The target is dTDP-4-dehydrorhamnose 3,5-epimerase from Bacillota.

Target sequence: MSQFSSDKPQVFIPPAFEDFRGYLSVPYDRDVPFQVCQINQGYSREAFTLRGLHFQMGEYAQAKMVSCLHGSIFNVAVDLRPGKCFGYSYSEVLSFENRKMMYIPKGFAHGYLTLEDDTLMQWCVDQDFCGEAAQAVRYDDPDLVWKGEAWPKGEYIISEKDKNAMWLGELLLDR

Starting minibinder: MTALEALLEKMNPSELALMEDVFELNASPEEDEDTEKLLKSIKRKYNAMPPESKKKVRKALIAFIREMGEEELKQ

Predicted structure:
Amino acid sequence: MSQFSSDKPQVFIPPAFEDFRGYLSVPYDRDVPFQVCQINQGYSREAFTLRGLHFQMGEYAQAKMVSCLHGSIFNVAVDLRPGKCFGYSYSEVLSFENRKMMYIPKGFAHGYLTLEDDTLMQWCVDQDFCGEAAQAVRYDDPDLVWKGEAWPKGEYIISEKDKNAMWLGELLLDR
Amino acid sequence: MTALEALLEKMNPSELALMEDVFELNASPEEDEDTEKLLKSIKRKYNAMPPESKKKVRKALIAFIREMGEEELKQ
Repeated sequence: MSQFSSDKPQVFIPPAFEDFRGYLSVPYDRDVPFQVCQINQGYSREAFTLRGLHFQMGEYAQAKMVSCLHGSIFNVAVDLRPGKCFGYSYSEVLSFENRKMMYIPKGFAHGYLTLEDDTLMQWCVDQDFCGEAAQAVRYDDPDLVWKGEAWPKGEYIISEKDKNAMWLGELLLDR
Repeated sequence: MTALEALLEKMNPSELALMEDVFELNASPEEDEDTEKLLKSIKRKYNAMPPESKKKVRKALIAFIREMGEEELKQ
């Protein structure tokens, strides 16, 4: 039985059929309890490119299945749901080599830092993009509570928009 | 003593006034013109605060949202 919990992000490795040429894998099929509306890919030329933390509000909230098709990312999900876990931050390295994927429930913000040049990552979502619902939280908010490793130290390539995202505590004010 | 109570004890009057407005907004049973005015006032007060006051308020807002979830779990 393949079922994703809404409690926290889940990391998994899809089954693979291996032979001397490599492997085949089926990371998504009708038995996965996740209705894909949209598949997105992000390419980053340089290592240490940071994107996030992003989410969509209200009825456009998205659950995500995140994978790394080439290279490597430090992937982060932050719990934004009201409750004792608000601001809890989860991380995992997802790479071509380790084949890990992360399921991120609705109500979380998502971001990642590339760890290699020429990184290609993918995320499937269960709700349409809606620009009016799209929001961001600062990746470096000091009030994030890391349940895994925090961002690797270094100099990041990051957009002005993500640098100017709201602080975690300001979320109640942007209702 | 809860995390929220500890944070409130360290606040100055303007910071406390903002938090009292937040508590009033949360206690309001319906979203209407009065709650919209209150939220706008909260935003205005917050935006006018010096950086250190904003930091204290943000920590208190986080503590508050965590307590809201705990109340729901007590059913």

All structures and outcomes below come from a computational model and have not been checked by experiment.

## Variant 1: K59N

The first mutation, K59N, replaced a lysine in the binder's fourth helix that formed a salt bridge with target D143. Predicted binding was essentially unchanged, so the starting design remained the parent, meaning the best design so far. N59 only grazed D143, which suggests the bridge was dispensable.

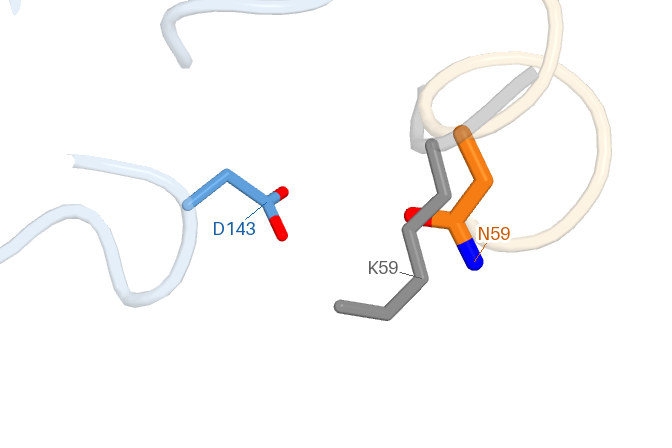
K59N beside target D143, with the old side chain gray, the new one orange and target residues blue. These views use one predicted model apiece and draw its polar contacts as dashes; a bond that most other predictions lack is treated as absent in the text.

## Variant 2: I62V

I62V shortened a residue in the same helix that lay against target F86, D143, L168 and G169. The modelled interface improved, and this variant became the parent. Valine kept all but the G169 contact, and binder R66 gained a hydrogen bond to the target's D143 backbone. The smaller side chain may have let the helix settle better.

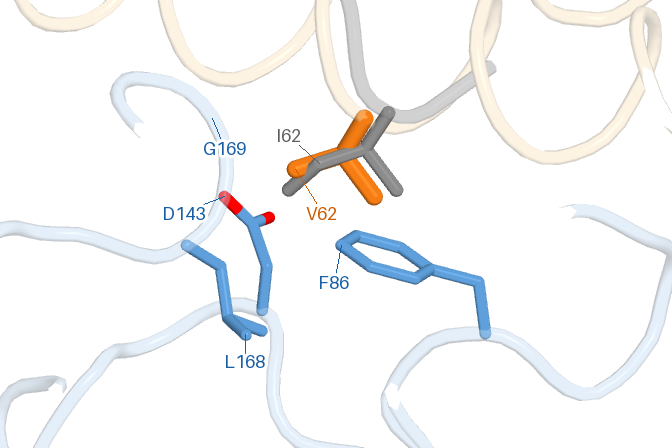
I62V with target F86, D143, L168 and G169.

## Variant 3: K43R, R58E, L61T, F64N

In the parent, K43 brushed target L173, R58 rested on W167 and E170, L61 on G169 and L173, and F64 on L172. With all four mutated, predicted affinity decreased. R43 gained a salt bridge to target D174, but E58 put a negative charge beside E170, T61 brought a polar group against L172 and L173, and N64 lost contact. Repulsion and poorer hydrophobic packing could both have contributed.

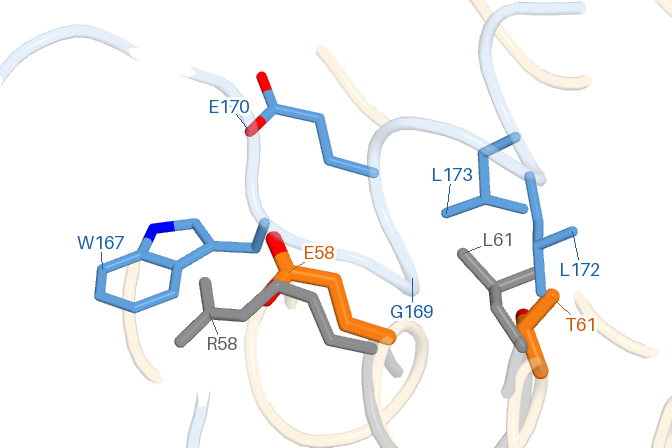
R58E and L61T with target W167, G169, E170, L172 and L173.

## Variant 4: R58H

R58H changed only the helix 4 arginine lying across target W167 and E170. By the model, this variant was far less likely to bind. Histidine hydrogen-bonded to target D141, D143 and the L168 and G169 backbone, and still touched W167, but left E170. The extra bonds evidently did not replace what a long, positive side chain offered near that glutamate.

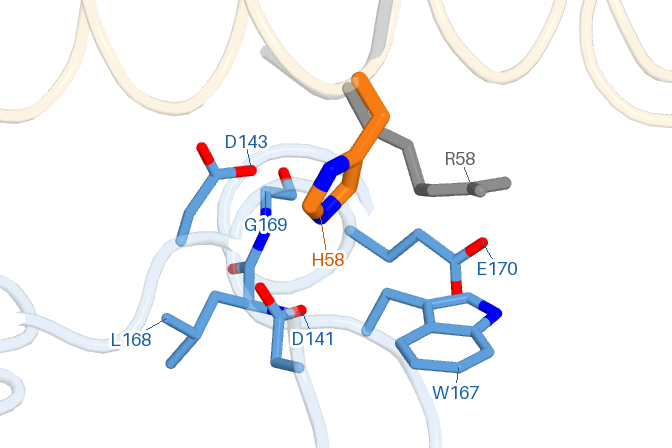
R58H with target D141, D143, W167, L168, G169 and E170.

## Variant 5: K55R, E72A, L73F, K74R

These mutations changed K55 in helix 4 and E72, L73 and K74 in the C-terminal tail, none of which had steady target contact. The modelled interaction got stronger, and all four were carried forward. F73 settled on target P82 and L172, the A72 backbone hydrogen-bonded to R175, and binder E70 reached P82. R55 remained free, and R74 merely skimmed R175. The new aromatic packing is a plausible cause, though this variant did not isolate it.

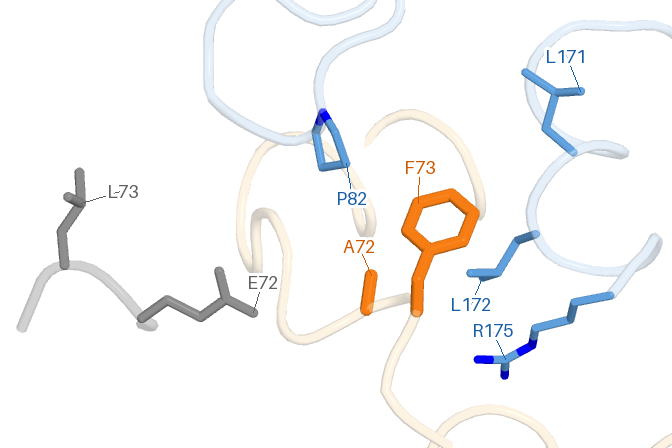
L73F and E72A with target P82, L171, L172 and R175, the old binder overlaid on the new pose.

## Variant 6: K43G, K59H, V62M, F73I

Here K43 had been touching target L173, K59 pairing with D143, V62 sitting against F86, D143 and L168, and F73 covering P82 and L172. Predicted binding was much weaker. G43 and I73 lost contact, and H59 hardly reached D143. M62 added a contact with target G169, while binder R66 lost its D143 backbone bond, reversing what valine had brought. Crowding at 62 and the missing ring at 73 are both suspects.

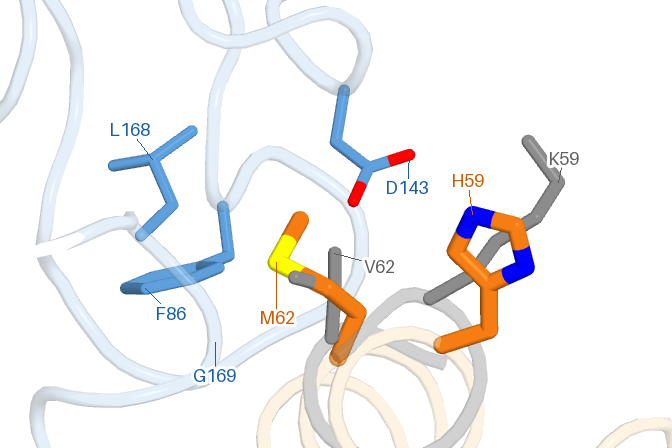
V62M and K59H with target F86, D143, L168 and G169.

## Variant 7: R66Y

R66, late in helix 4, ran along target G83 and K84 and hydrogen-bonded to the backbone of F86 and D143. With R66Y, the modelled interface deteriorated sharply. Tyrosine leaned on target K84 and Y88 but made neither bond, probably because a rigid ring cannot mimic arginine's flexible reach and multiple donors.

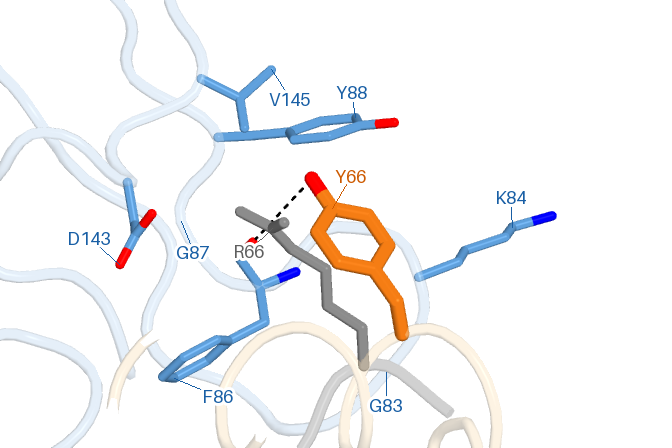
R66Y with target G83, K84, F86, G87, Y88, D143 and V145.

## Variant 8: L39F, K59Y, V62Y, I65W

Aromatic residues replaced L39 (against target R175), K59 (paired with D143), V62 (on F86, D143 and L168) and I65 (on P82, F86 and L172). The model rated this variant far less likely to bind. It could not place the binder with confidence, so the new contacts are unknown. Large rings at the closely packed positions 62 and 65 may simply not have fitted.

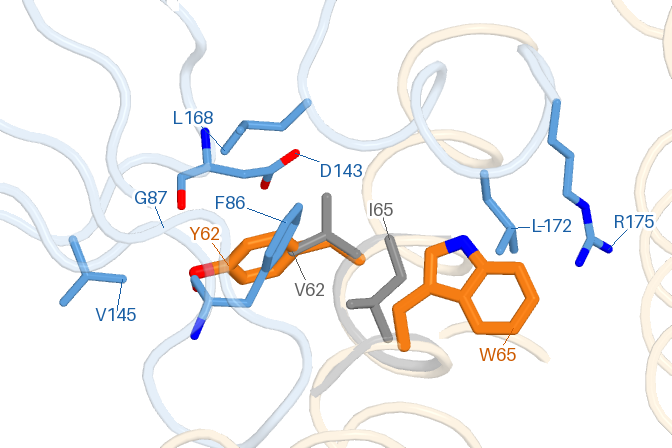
I65W and V62Y overlaid on the parent's pose, with target F86, G87, D143, V145, L168, L172 and R175.

## Variant 9: R58Q, I65S, A72M, F73L

Before these mutations, R58 touched target W167 and E170, I65 touched P82, F86 and L172, the A72 backbone bonded to R175, and F73 met P82 and L172. Predicted affinity decreased steeply. Q58 kept only W167, S65 lost P82, and M72 and L73 came away from the target. The damage was probably spread over several sites.

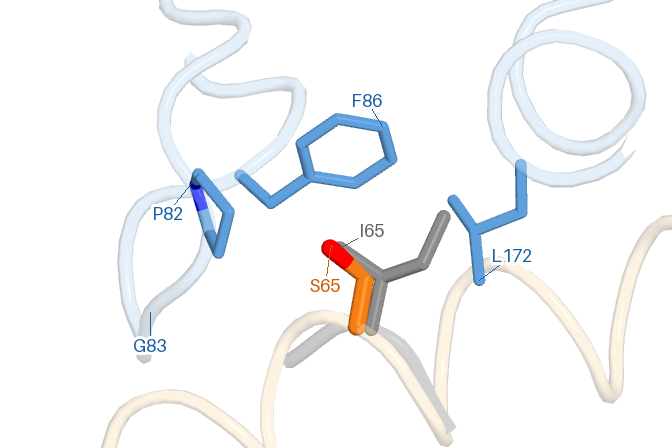
I65S with target P82, G83, F86 and L172.

## Variant 10: D34E

D34E lengthened an acidic residue in helix 3 that had no stable target contact. The modelled interaction stayed about the same, and the parent was kept. E34 made no contact either, as might be expected for a conservative swap away from the interface.

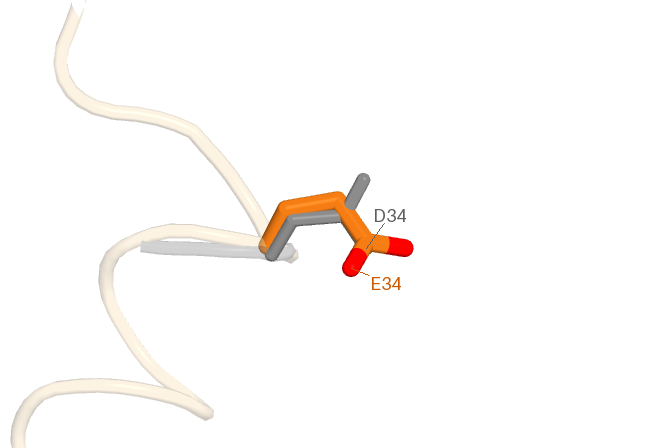
D34E, with no target residue near enough to draw.

## Variant 11: L39I, Y46L, K59R, I65Y

L39 had rested on target R175, Y46 had hydrogen-bonded to E170 and touched L173, K59 had paired with D143, and I65 had contacted P82, F86 and L172. The modelled interaction got weaker. I39 kept its contact and Y65 added target L171, but L46 lost both the hydrogen bond and L173, and R59 scarcely met D143. Binder R58, L61 and F73 also shed contacts, perhaps because the bulkier Y65 shifted the helix.

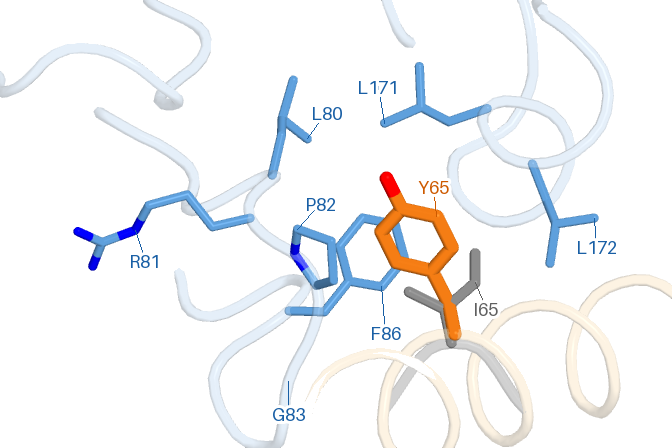
I65Y with target L80, R81, P82, G83, F86, L171 and L172.

## Variant 12: I65L

I65L swapped in an isomer at the residue nestled among target P82, F86 and L172, whose backbone bonded to G83. Predicted binding was weaker. Leucine kept the bond, F86 and L172 but lost P82, as did binder E70. Isoleucine's branching near the backbone seems to suit this patch better.

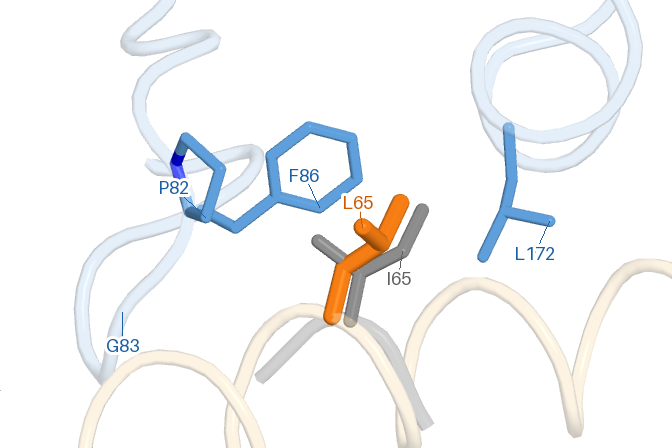
I65L with target P82, G83, F86 and L172.

## Variant 13: L25V, K59A, R66V, E70K

In the parent, L25 grazed target R175, K59 paired with D143, R66 bonded to the F86 and D143 backbone, and E70 touched P82. The modelled interface deteriorated badly. V66 retained only target K84, while V25, A59 and K70 made marginal contacts. Given variant 7, losing the R66 bonds was the likeliest cause.

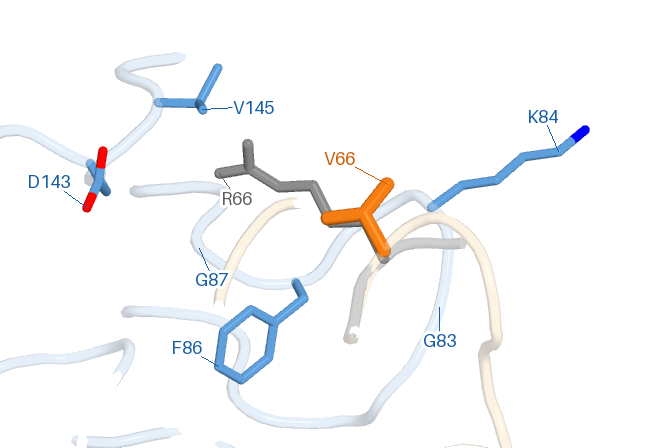
R66V with target G83, K84, F86, G87, D143 and V145.

## Variant 14: Q75P

Q75P changed the binder's last residue, whose backbone hydrogen-bonded to target R175. Predicted affinity increased, making this the new parent. P75 itself hardly touched R175, so its contacts do not explain the gain. Proline may have stiffened the tail, where the F73 and R74 backbones now bonded to R175.

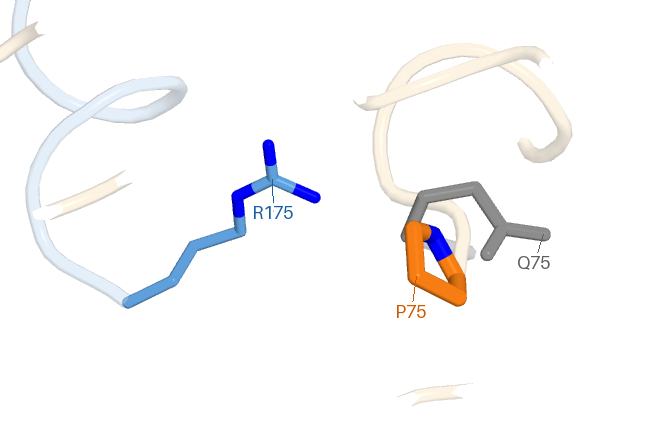
Q75P with target R175.

## Variant 15: R55V

In the new parent, R55 touched target P142 and formed a salt bridge with D143. R55V left predicted binding about level and was not kept. Valine lost both contacts, while binder R58 gained a salt bridge with target E170, possibly compensating.

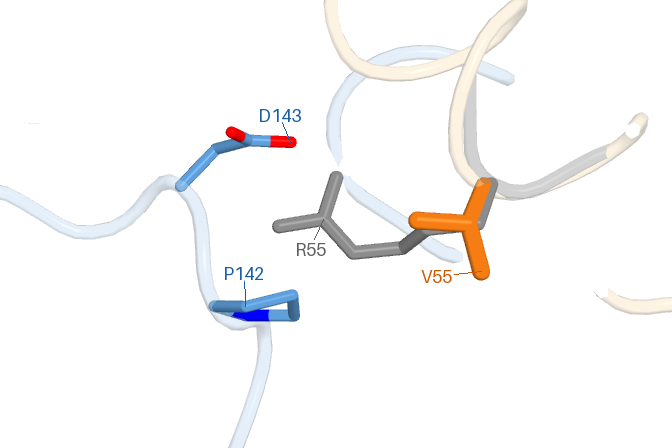
R55V with target P142 and D143.

## Variant 16: R58T, R66K, E70L, F73M

These mutations replaced R58 (on target W167 and E170), R66 (bonded to the F86 and D143 backbone), E70 (on P82) and F73 (on P82 and L172). The modelled interaction got much weaker. M73 still covered its patch, but T58 and L70 made only glancing contacts. K66 kept the positive charge without arginine's bonds to F86 and D143, hinting that charge alone was not enough.

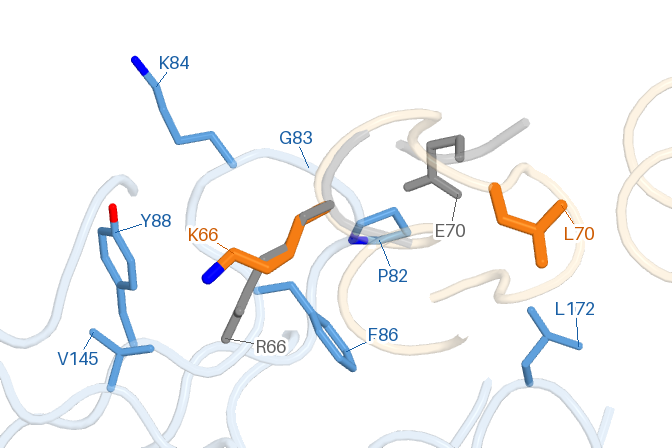
R66K and E70L with target P82, G83, K84, F86, Y88, V145 and L172.

## Variant 17: R66N

R66N put a short polar residue where arginine had linked the target's F86 and D143 backbone. Predicted affinity decreased greatly. Asparagine bonded to the backbone of G83 and F86 but missed D143 and no longer lay along K84. It was probably too short to span both target loops.

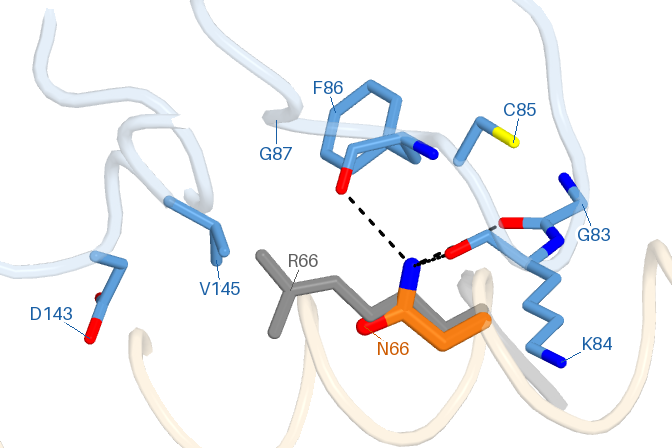
R66N with target G83, K84, C85, F86, G87, D143 and V145.

## Variant 18: F73L

F73L restored the original leucine where phenylalanine covered target P82 and L172 and bonded through its backbone to R175. This variant was less likely to bind, by the model. L73 only brushed P82, and binder E70 lost that contact too, supporting a role for the ring in variant 5's gain.

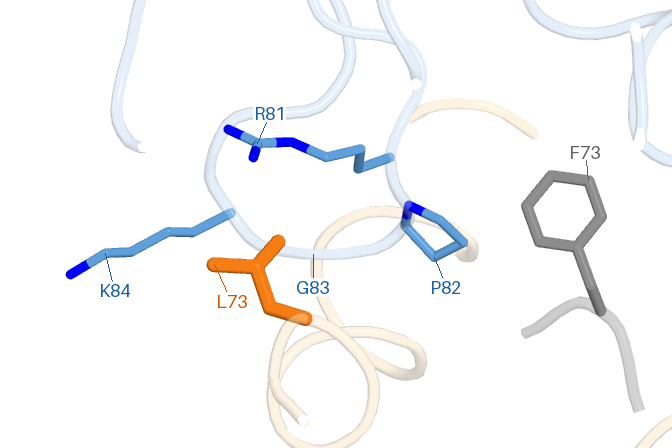
F73L with target R81, P82, G83 and K84, the old binder overlaid on the new pose.

## The final design and what the predictions favor

The best design was variant 14, carrying K55R, I62V, E72A, L73F, K74R and Q75P. Its predicted binding was much stronger than the starting design's, with a confidently modelled interface.

Final sequence: MTALEALLEKMNPSELALMEDVFELNASPEEDEDTEKLLKSIKRKYNAMPPESKRKVRKALVAFIREMGEEAFRP

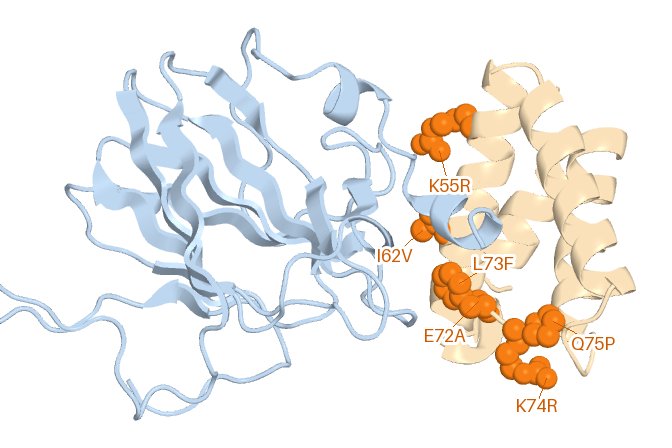
The final complex, with the target pale blue, the binder pale orange and side chains changed from the start as orange spheres.

The predictions favor an interface carried by helix 4 and the tail. They favor arginine at 66, reaching the target's F86 and D143 backbone, and at 58, lying over W167 and E170. The hydrophobic contacts did best with a small valine at 62 against F86 and L168, isoleucine at 65 among P82, F86 and L172, and phenylalanine at 73 over P82 and L172. Proline was preferred to glutamine at 75. Binder Y46, L61 and F64 also covered the target's G169 to L173 stretch, but were mutated only in groups, so their importance is less certain.

The salt bridges from 55 and 59 to target D143 each appeared dispensable. The model argues against replacing R58 or R66, even with residues that form new hydrogen bonds, and against leucine at 65 or 73. On weaker evidence from combined mutations, it also disfavors bulky residues at 62 and 65 and negative charge beside target E170.